Engineer: A glutamate on one of the target's helices takes hydrogen bonds from three consecutive backbone positions in a nanobody's CDR2. The target is an ImmA/IrrE family metallo-endopeptidase from Corynebacterium.

Target sequence: MLTIDNLEDLAISLGVTLCTHVGGKKGLWNTPRRAISIRRGLHPVAHLCTLAHEVGHAALGHDSAAVGWWRAKQELAANRWAARQLITIEEYAAAERVHPSLSGVAHELGVTVFMVEAWQEMYQSGTYARFLMDA

Starting nanobody: QVQLQESGGGLVQAGGSLRLSCAASGNTSSIDILGWYRQAPGKEREFVAAIFRGGFAFYADSVKGRFTISRDNAKNTVYLQMNSLKPEDTAVYYCASNKGRYWGQGTQVTVSS

Predicted starting complex, target first:
Amino acid sequence: MLTIDNLEDLAISLGVTLCTHVGGKKGLWNTPRRAISIRRGLHPVAHLCTLAHEVGHAALGHDSAAVGWWRAKQELAANRWAARQLITIEEYAAAERVHPSLSGVAHELGVTVFMVEAWQEMYQSGTYARFLMDA
Amino acid sequence: QVQLQESGGGLVQAGGSLRLSCAASGNTSSIDILGWYRQAPGKEREFVAAIFRGGFAFYADSVKGRFTISRDNAKNTVYLQMNSLKPEDTAVYYCASNKGRYWGQGTQVTVSS
């Protein structure tokens, strides 16, 4: 599993500036400035997942000015990128064997329930389903 | 080592149903995912459905809504309930573990129009 420090190192390697803000959205990606900002005061798990999502925008070359369907596609891709970074198939399998609920799985994995759902939805799409059998 | 044995294949009319079983035996503790592939004559083998030990299931788009995979961990058996069968579902169905490590011998499913 990646840590906040590992994700920050990755962001820096991509030429991204890291900062923080008060209030508003949990995380922001600004394409012209190549900057990620994370809201202060987030619970550590929310911070980790939010940072992974924003690094996903940077890693995938997303445009922060995108709107409509283009924005929605970028958000889906960033969610999937974050889920792949934070949750391995092996870690998921181990947690899912012993936890009957998504909240229990998320707690064991150290991620948000939303992140576990994004991970599951990614693999339940037809594009990714066969890759679970490769693990 | 693990052995996978399929059963439940056969001939059925279009619109009908079949239930396939895959019994796993041997050192099964290392297998996280069991599932099904199928291969029709002259075509490449394709993924159908698979299920994690804890019950999370996933499917190929071509079978979603028609096929349901389930498992009985006490029996080390995975089931594929196939409903609303079409001639296009005709194939040899293979049970497989993740990483392609273990495969069954296959069971024939034939759907007549």
């Amino acid at each position: 599993m990646l840590t906040i420090d590992n994700l920050e190192d990755l962001a820096i390697s991509l030429g991204v500036t890291l900062c923080t803000h008060v209030g508003g959205k949990k995380g922001l990606w600004n394409t012209p400035r190549r900057a990620i900002s994370i809201r202060r005061g987030l619970h550590p798990v929310a911070h980790l997942c939010t940072l992974a999502h924003e690094v996903g925008h940077a890693a995938l070359g997303h445009d922060s000015a995108a709107v409509g369907w283009w924005r929605a596609k970028q958000e889906l891709a960033a969610n999937r990128w974050a889920a792949r970074q934070l949750i391995t198939i092996e870690e998921y399998a181990a947690a899912e064997r012993v936890h009957p609920s998504l909240s229990g799985v998320a707690h064991e994995l150290g991620v948000t329930v939303f992140m576990v759902e994004a991970w599951q939805e990614m693999y339940q799409s037809g594009t990714y389903a066969r890759f679970l059998m490769d693990a | 080592q693990v052995q996978l044995q399929e059963s439940g294949g056969g001939l059925v009319q279009a619109g009908g149903s079949l239930r396939l079983s895959c019994a796993a035996s041997g050192n099964t503790s290392s297998i996280d995912i069991l599932g099904w592939y199928r291969q029709a004559p002259g075509k490449e083998r394709e993924f159908v459905a698979a299920i994690f030990r804890g019950g999370f299931a996933f499917y190929a788009d071509s079978v979603k809504g028609r096929f349901t995979i389930s498992r009985d961990n006490a029996k080390n058996t995975v089931y594929l309930q196939m409903n609303s069968l079409k001639p296009e579902d005709t194939a040899v169905y293979y049970c497989a573990s993740n990483k392609g490590r273990y495969w069954g011998q296959g069971t024939q499913v034939t759907v007549s129009s």

Analyst: All structures and outcomes here are computational predictions, with nothing measured experimentally. Numbering runs sequentially along each chain, without an antibody scheme. Replacements are always in the nanobody, and the residues they touch are the target's.

Engineer: What does L34F+F52Y+F58I do?

Analyst: In CDR2, Phe52 rests on target Ile89, Tyr92, Ala93 and Trp119, and Phe58 on Gln124 and Ala129. Leu34 in CDR1 has no steady contact. The mutant is predicted to weaken binding greatly, and no reliable pose emerges. A hydroxyl may suit the hydrophobic patch under position 52 poorly, but any of the three could be responsible.

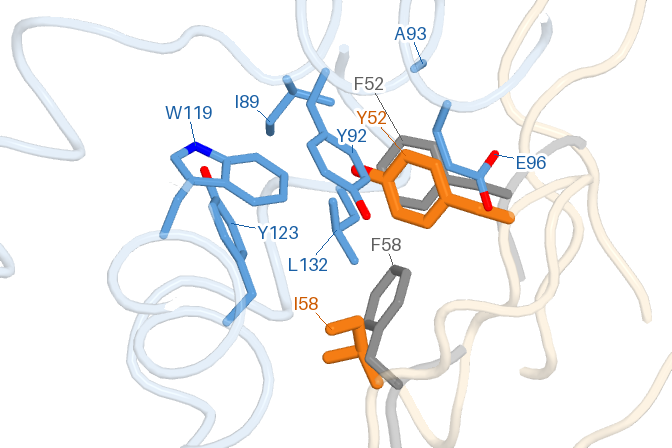
F52Y and F58I near target Tyr92, Trp119 and Leu132, with old side chains gray, new ones orange and target residues blue. The close-ups each come from a single predicted structure, whose polar contacts are dashed; only those that persist from model to model count as bonds in the text.

Engineer: And F56L+G100L?

Analyst: Phe56 in CDR2 lies against target Tyr92, Gln120 and Gln124, its backbone bonded to Glu96. Gly100 in CDR3 grazes Met133. The modelled interface deteriorates. Leu100 gains packing and a backbone bond with Met133, but Leu56 loses Gln124 and Glu96, and two packing contacts vanish elsewhere. Leucine may cover too little of the ring's footprint.

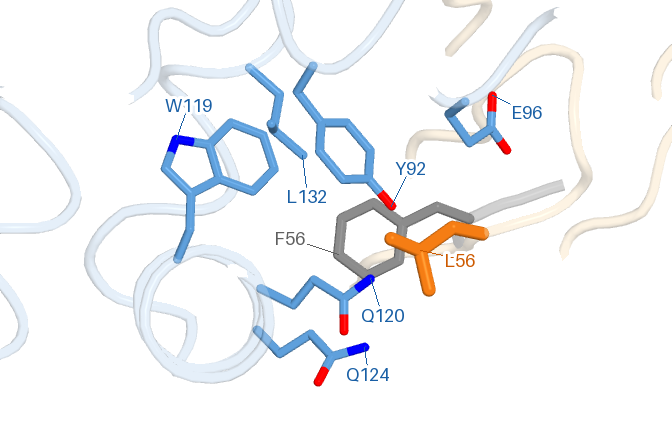
F56L beside target Tyr92, Glu96, Gln120 and Gln124.

Engineer: What about D32H+S97Y+K99R?

Analyst: Asp32 in CDR1 touches target Ala93. In CDR3, Lys99 touches Ala135 and Ser97 has no regular partner. The predicted effect is strongly negative. Without a dependable pose, the cause stays open.

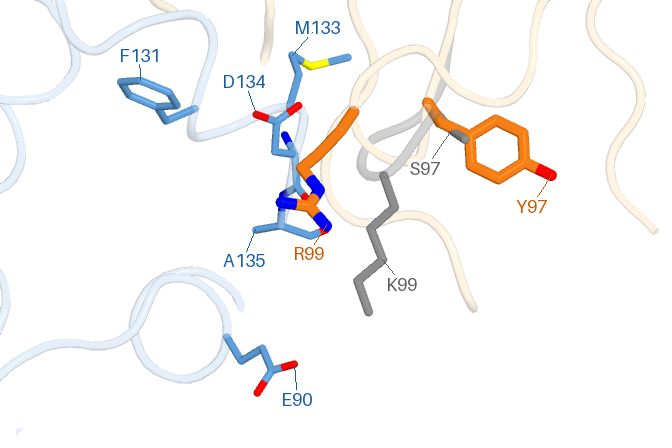
K99R and S97Y, laid onto the earlier pose, near target Glu90, Met133 and Ala135.

Engineer: How does D32W+F56Q+N98Y fare?

Analyst: Asp32 meets target Ala93, Phe56 covers Tyr92 and the two glutamines, and Asn98 in CDR3 brushes Leu132. This is predicted to be highly deleterious, leaving the placement uncertain. Two bulky additions might crowd the interface while glutamine sacrifices aromatic packing.

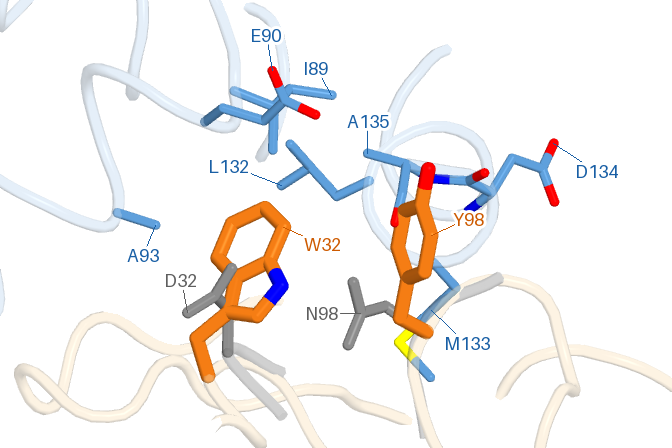
D32W and N98Y, laid onto the earlier pose, near target Ala93 and Leu132.

Engineer: What happens with R53Y+N98D?

Analyst: Arg53 in CDR2 presses against target Arg97, like charge beside like, while Asn98 skims Leu132. The pair is predicted to strengthen binding and becomes the current lead. Tyr53 still lies against Arg97, Asp98 lightly touches Leu132 and Met133, and nanobody Ile31 gains a backbone hydrogen bond to Arg97. Relief of charge repulsion is plausible, though neither replacement is tested alone.

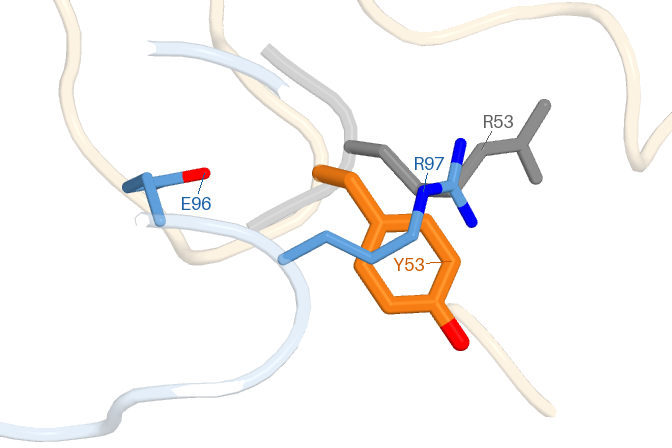
R53Y beside target Glu96 and Arg97.

Engineer: On that lead, what about L34I+F56L?

Analyst: Leu34 has no steady partner, while Phe56 now also reaches target Tyr123. The modelled interface deteriorates sharply. Ile34 stays out of contact, and Leu56 loses Tyr123 and its Glu96 bond. Nanobody Tyr53 gains a backbone bond to Glu96, but Gly55 loses one and Phe58 leaves Ala129. The ring at 56 may help seat the whole loop.

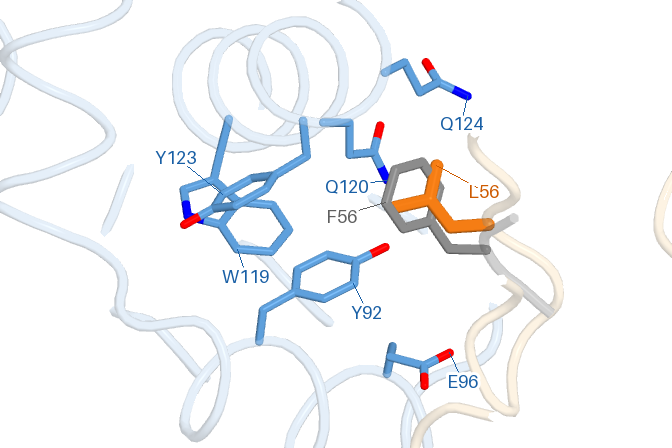
F56L near target Tyr92, Glu96 and Tyr123.

Engineer: And D32F+Y53F+A57P?

Analyst: In this lead, Asp32 touches target Ala93 and forms a salt bridge with Arg97. Tyr53 also leans on Arg97, and Ala57 in CDR2 grazes Gln124. The mutant is predicted to be very harmful. The packing survives, but Phe32 cannot make the salt bridge. That loss may matter, as may the missing hydroxyl or proline's constraint on the backbone.

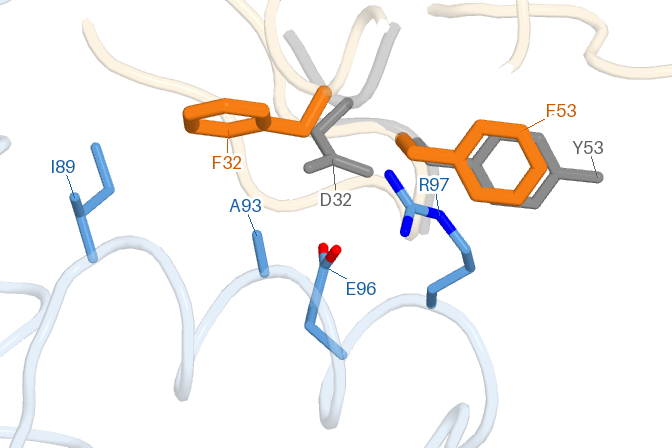
D32F and Y53F near target Ala93 and Arg97.

Engineer: What does G54D+F58W give?

Analyst: The backbone of Gly54 bonds to target Glu96, and Phe58 spans Tyr123, Gln124, Ala129 and Leu132. Binding is predicted to weaken severely, with no trustworthy pose. Aspartate could repel Glu96, and tryptophan may be too large for its site.

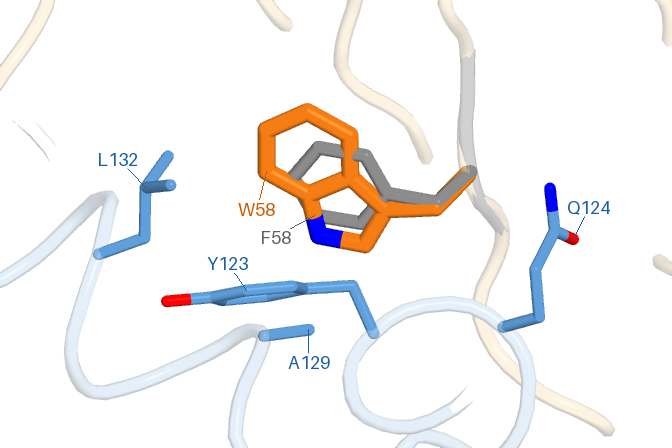
F58W, laid onto the earlier pose, near target Tyr123, Gln124, Ala129 and Leu132.

Engineer: How about Y53S+F56Q+S97F?

Analyst: Tyr53 covers target Arg97, Phe56 sits among Tyr92, Gln120, Tyr123 and Gln124, and nanobody Ser97 just reaches Met133. The predicted effect is heavily negative, and the complex has no settled arrangement. Removing two rings probably strips away much of the packing surface.

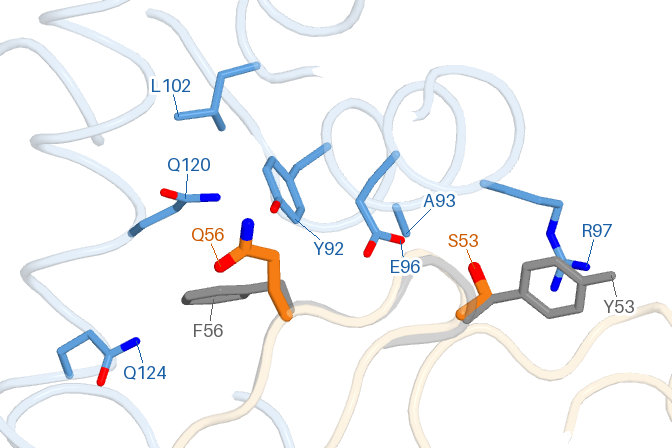
F56Q and Y53S, laid onto the earlier pose, near target Tyr92, Arg97 and Gln120.

Engineer: What about S29A+F52L?

Analyst: Ser29 in CDR1 brushes target Arg97, and Phe52 contacts Ile89, Tyr92, Ala93 and Leu132. This is predicted to be deleterious. Ala29 keeps the light touch, Leu52 trades Leu132 for Glu96, and nanobody Phe56 picks up Trp119. Leucine perhaps fills the hydrophobic patch less completely.

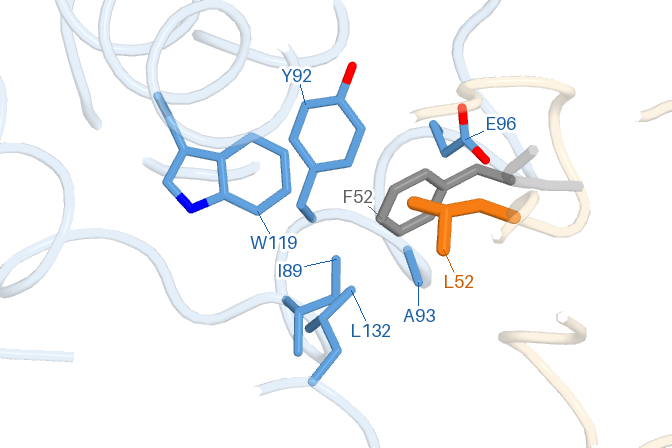
F52L among target Ile89, Tyr92, Ala93 and Leu132.

Engineer: And F52Y+G54S?

Analyst: Phe52 occupies that same patch, and Gly54 bonds to target Glu96. The pair is predicted to be very harmful, and no convincing pose remains. Burying a hydroxyl could be costly, or the turn may need backbone angles that glycine adopts most easily.

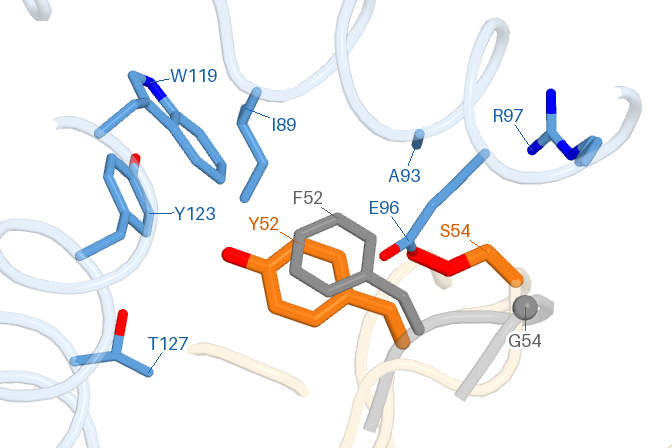
F52Y and G54S near target Ile89, Glu96 and Trp119.

Engineer: What does S29L+G55S do?

Analyst: Ser29 grazes target Arg97, and Gly55 makes another of CDR2's backbone bonds to Glu96. The predicted effect is negative. Leu29 and Ser55 preserve both interactions, so the contacts do not explain it.

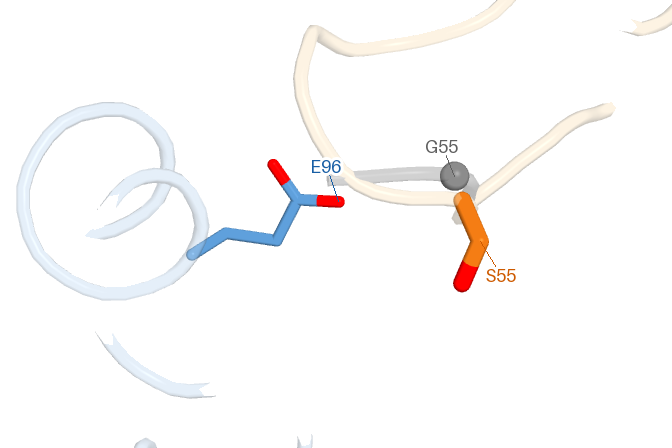
G55S beside target Glu96.

Engineer: How does L34Y+F52P fare?

Analyst: Leu34 lacks a steady contact, whereas Phe52 rests on the patch around target Tyr92. A large weakening of binding is predicted, with the pose unresolved. Proline removes the ring and may distort CDR2, while Tyr34 could disturb the nanobody's own core.

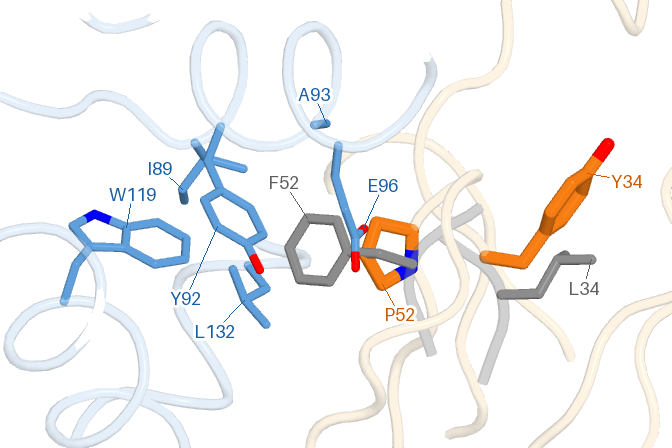
F52P and L34Y, shown with target Ile89, Tyr92 and Leu132.

Engineer: What happens with S29R+A57D+F58L?

Analyst: Ser29 and Ala57 only skim target Arg97 and Gln124 respectively, and Phe58 lies across Tyr123, Gln124, Ala129 and Leu132. The modelled interface improves, making this the current lead. Arg29 remains peripheral, Asp57 gains a backbone hydrogen bond to Gln124, and Leu58 keeps every partner except Ala129. Nanobody Phe56 loses Tyr123. A smaller residue at 58 may let the neighbouring backbone approach Gln124, but the credit cannot be divided.

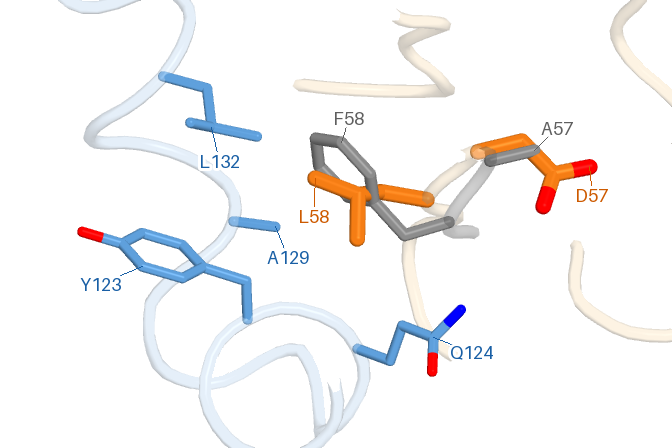
F58L and A57D near target Tyr123, Gln124 and Leu132.

Engineer: From there, what about L34F+F56M+D98E?

Analyst: Leu34 now grazes target Met133, and Asp98 brushes Leu132 and Met133. Phe56 contacts Tyr92, Trp119, Gln120 and Gln124 and bonds to Glu96. The mutant is predicted to weaken binding. Phe34 and Glu98 only brush Met133. Met56 keeps the packing, but both it and Gly55 lose their Glu96 bonds. New backbone bonds from Tyr53 to Glu96 and Arg29 to Arg97 apparently do not compensate. Flexible methionine may brace the loop less well.

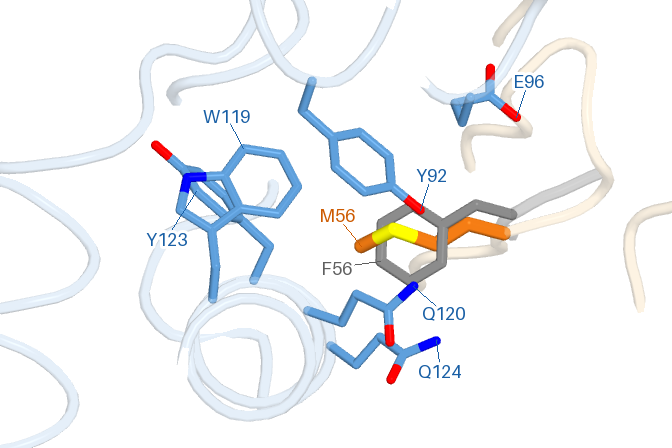
F56M among target Tyr92, Glu96, Trp119 and Gln120.

Engineer: And F52V+G54A+A96W?

Analyst: Phe52 sits on target Tyr92, Ala93 and Leu132, Gly54 bonds to Glu96, and nanobody Ala96 in CDR3 scarcely meets Met133. This is predicted to be highly deleterious and yields no reliable pose. An underfilled patch, a strained turn or a crowding tryptophan could each contribute.

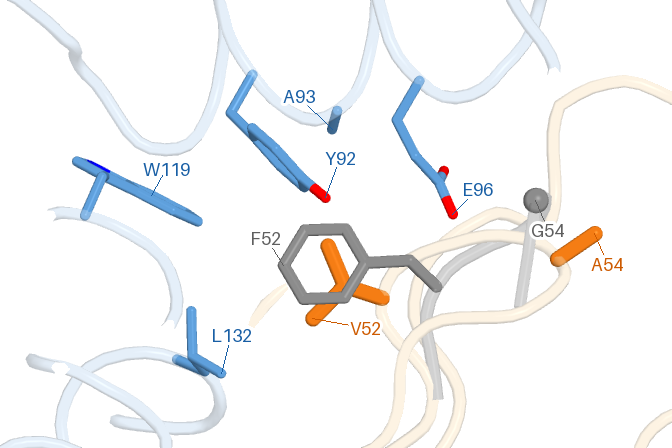
F52V and G54A, laid onto the earlier pose, near target Tyr92, Ala93 and Glu96.

Engineer: What does Y53S+F56L+D57A give?

Analyst: Tyr53 leans on target Arg97, Phe56 holds its site beside Trp119, and Asp57 bonds to Gln124. The modelled interface deteriorates greatly. Ser53 only grazes Glu96 and Arg97, Leu56 keeps its Glu96 bond but loses Trp119, and Ala57 loses the Gln124 bond. These losses probably add up.

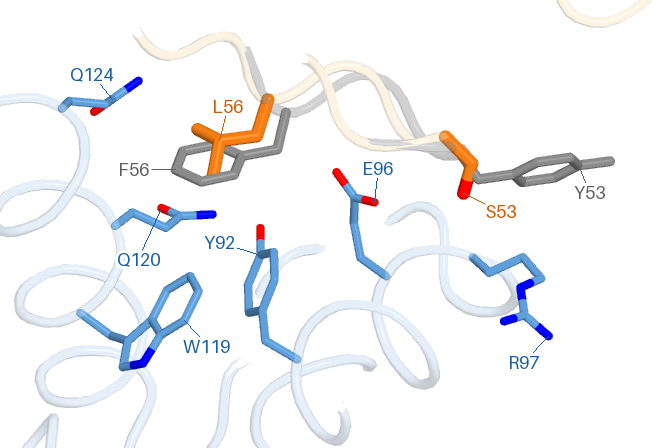
F56L and Y53S near target Arg97, Trp119 and Gln124.

Engineer: How about L58V+D98Q?

Analyst: Leu58 contacts target Tyr123, Gln124 and Leu132, and Asp98 lightly touches Leu132 and Met133. The pair is predicted to be beneficial and becomes the current lead. Val58 adds Ala129, while Gln98 only brushes Met133. On the nanobody, Ile33 gains packing with Met133, Phe47 with Arg130, and Lys99 forms a backbone bond with Met133, though Tyr37 loses its hydrogen bond there. Compact valine, or one less negative charge near target Asp134, may let this segment settle closer.

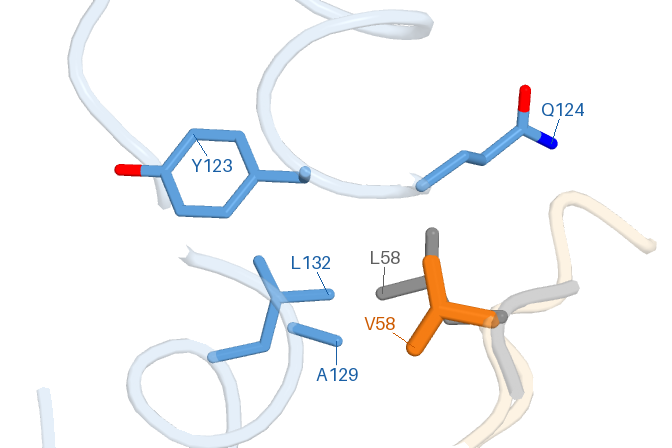
L58V among target Tyr123, Gln124, Ala129 and Leu132.

Engineer: Which design is best overall?

Analyst: That last mutant, which carries S29R+R53Y+A57D+F58V+N98Q relative to the start. It is predicted to bind far more strongly, with a confidently modelled interface.

Final nanobody: QVQLQESGGGLVQAGGSLRLSCAASGNTRSIDILGWYRQAPGKEREFVAAIFYGGFDVYADSVKGRFTISRDNAKNTVYLQMNSLKPEDTAVYYCASQKGRYWGQGTQVTVSS

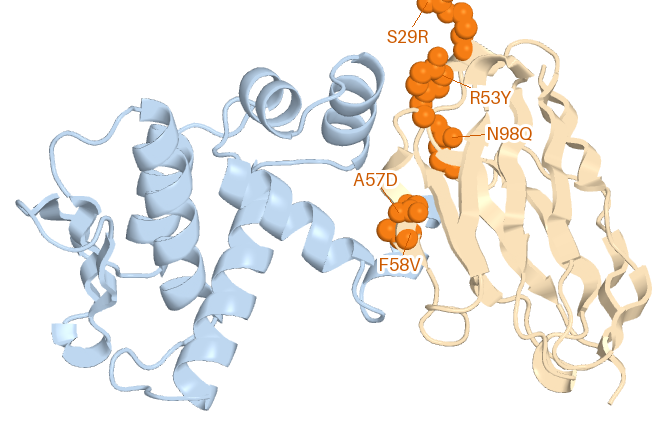
The whole final complex, target pale blue and nanobody pale orange, with side chains that differ from the start as orange spheres.

Engineer: So what does this target want from a binder?

Analyst: The predictions favor a CDR2 with phenylalanines at 52 and 56, covering the surface around target Tyr92, Ala93 and Trp119. Glycines at 54 and 55 join position 56 in backbone bonds to Glu96. Target Arg97 is best served by Tyr53 and a salt bridge from Asp32. Asp57 bonds to Gln124 through its backbone, and a compact hydrophobic residue suits position 58. Nanobody Ile33, Tyr37, Phe47 and Ala50 surround target Met133, while Lys99 pairs with Glu90.

Because replacements come in groups, individual preferences remain inferences. The predictions argue against replacing either phenylalanine or either glycine, losing the acid at 32, putting serine or a positive charge at 53, or forcing large rings into positions 34, 96, 97 and 98.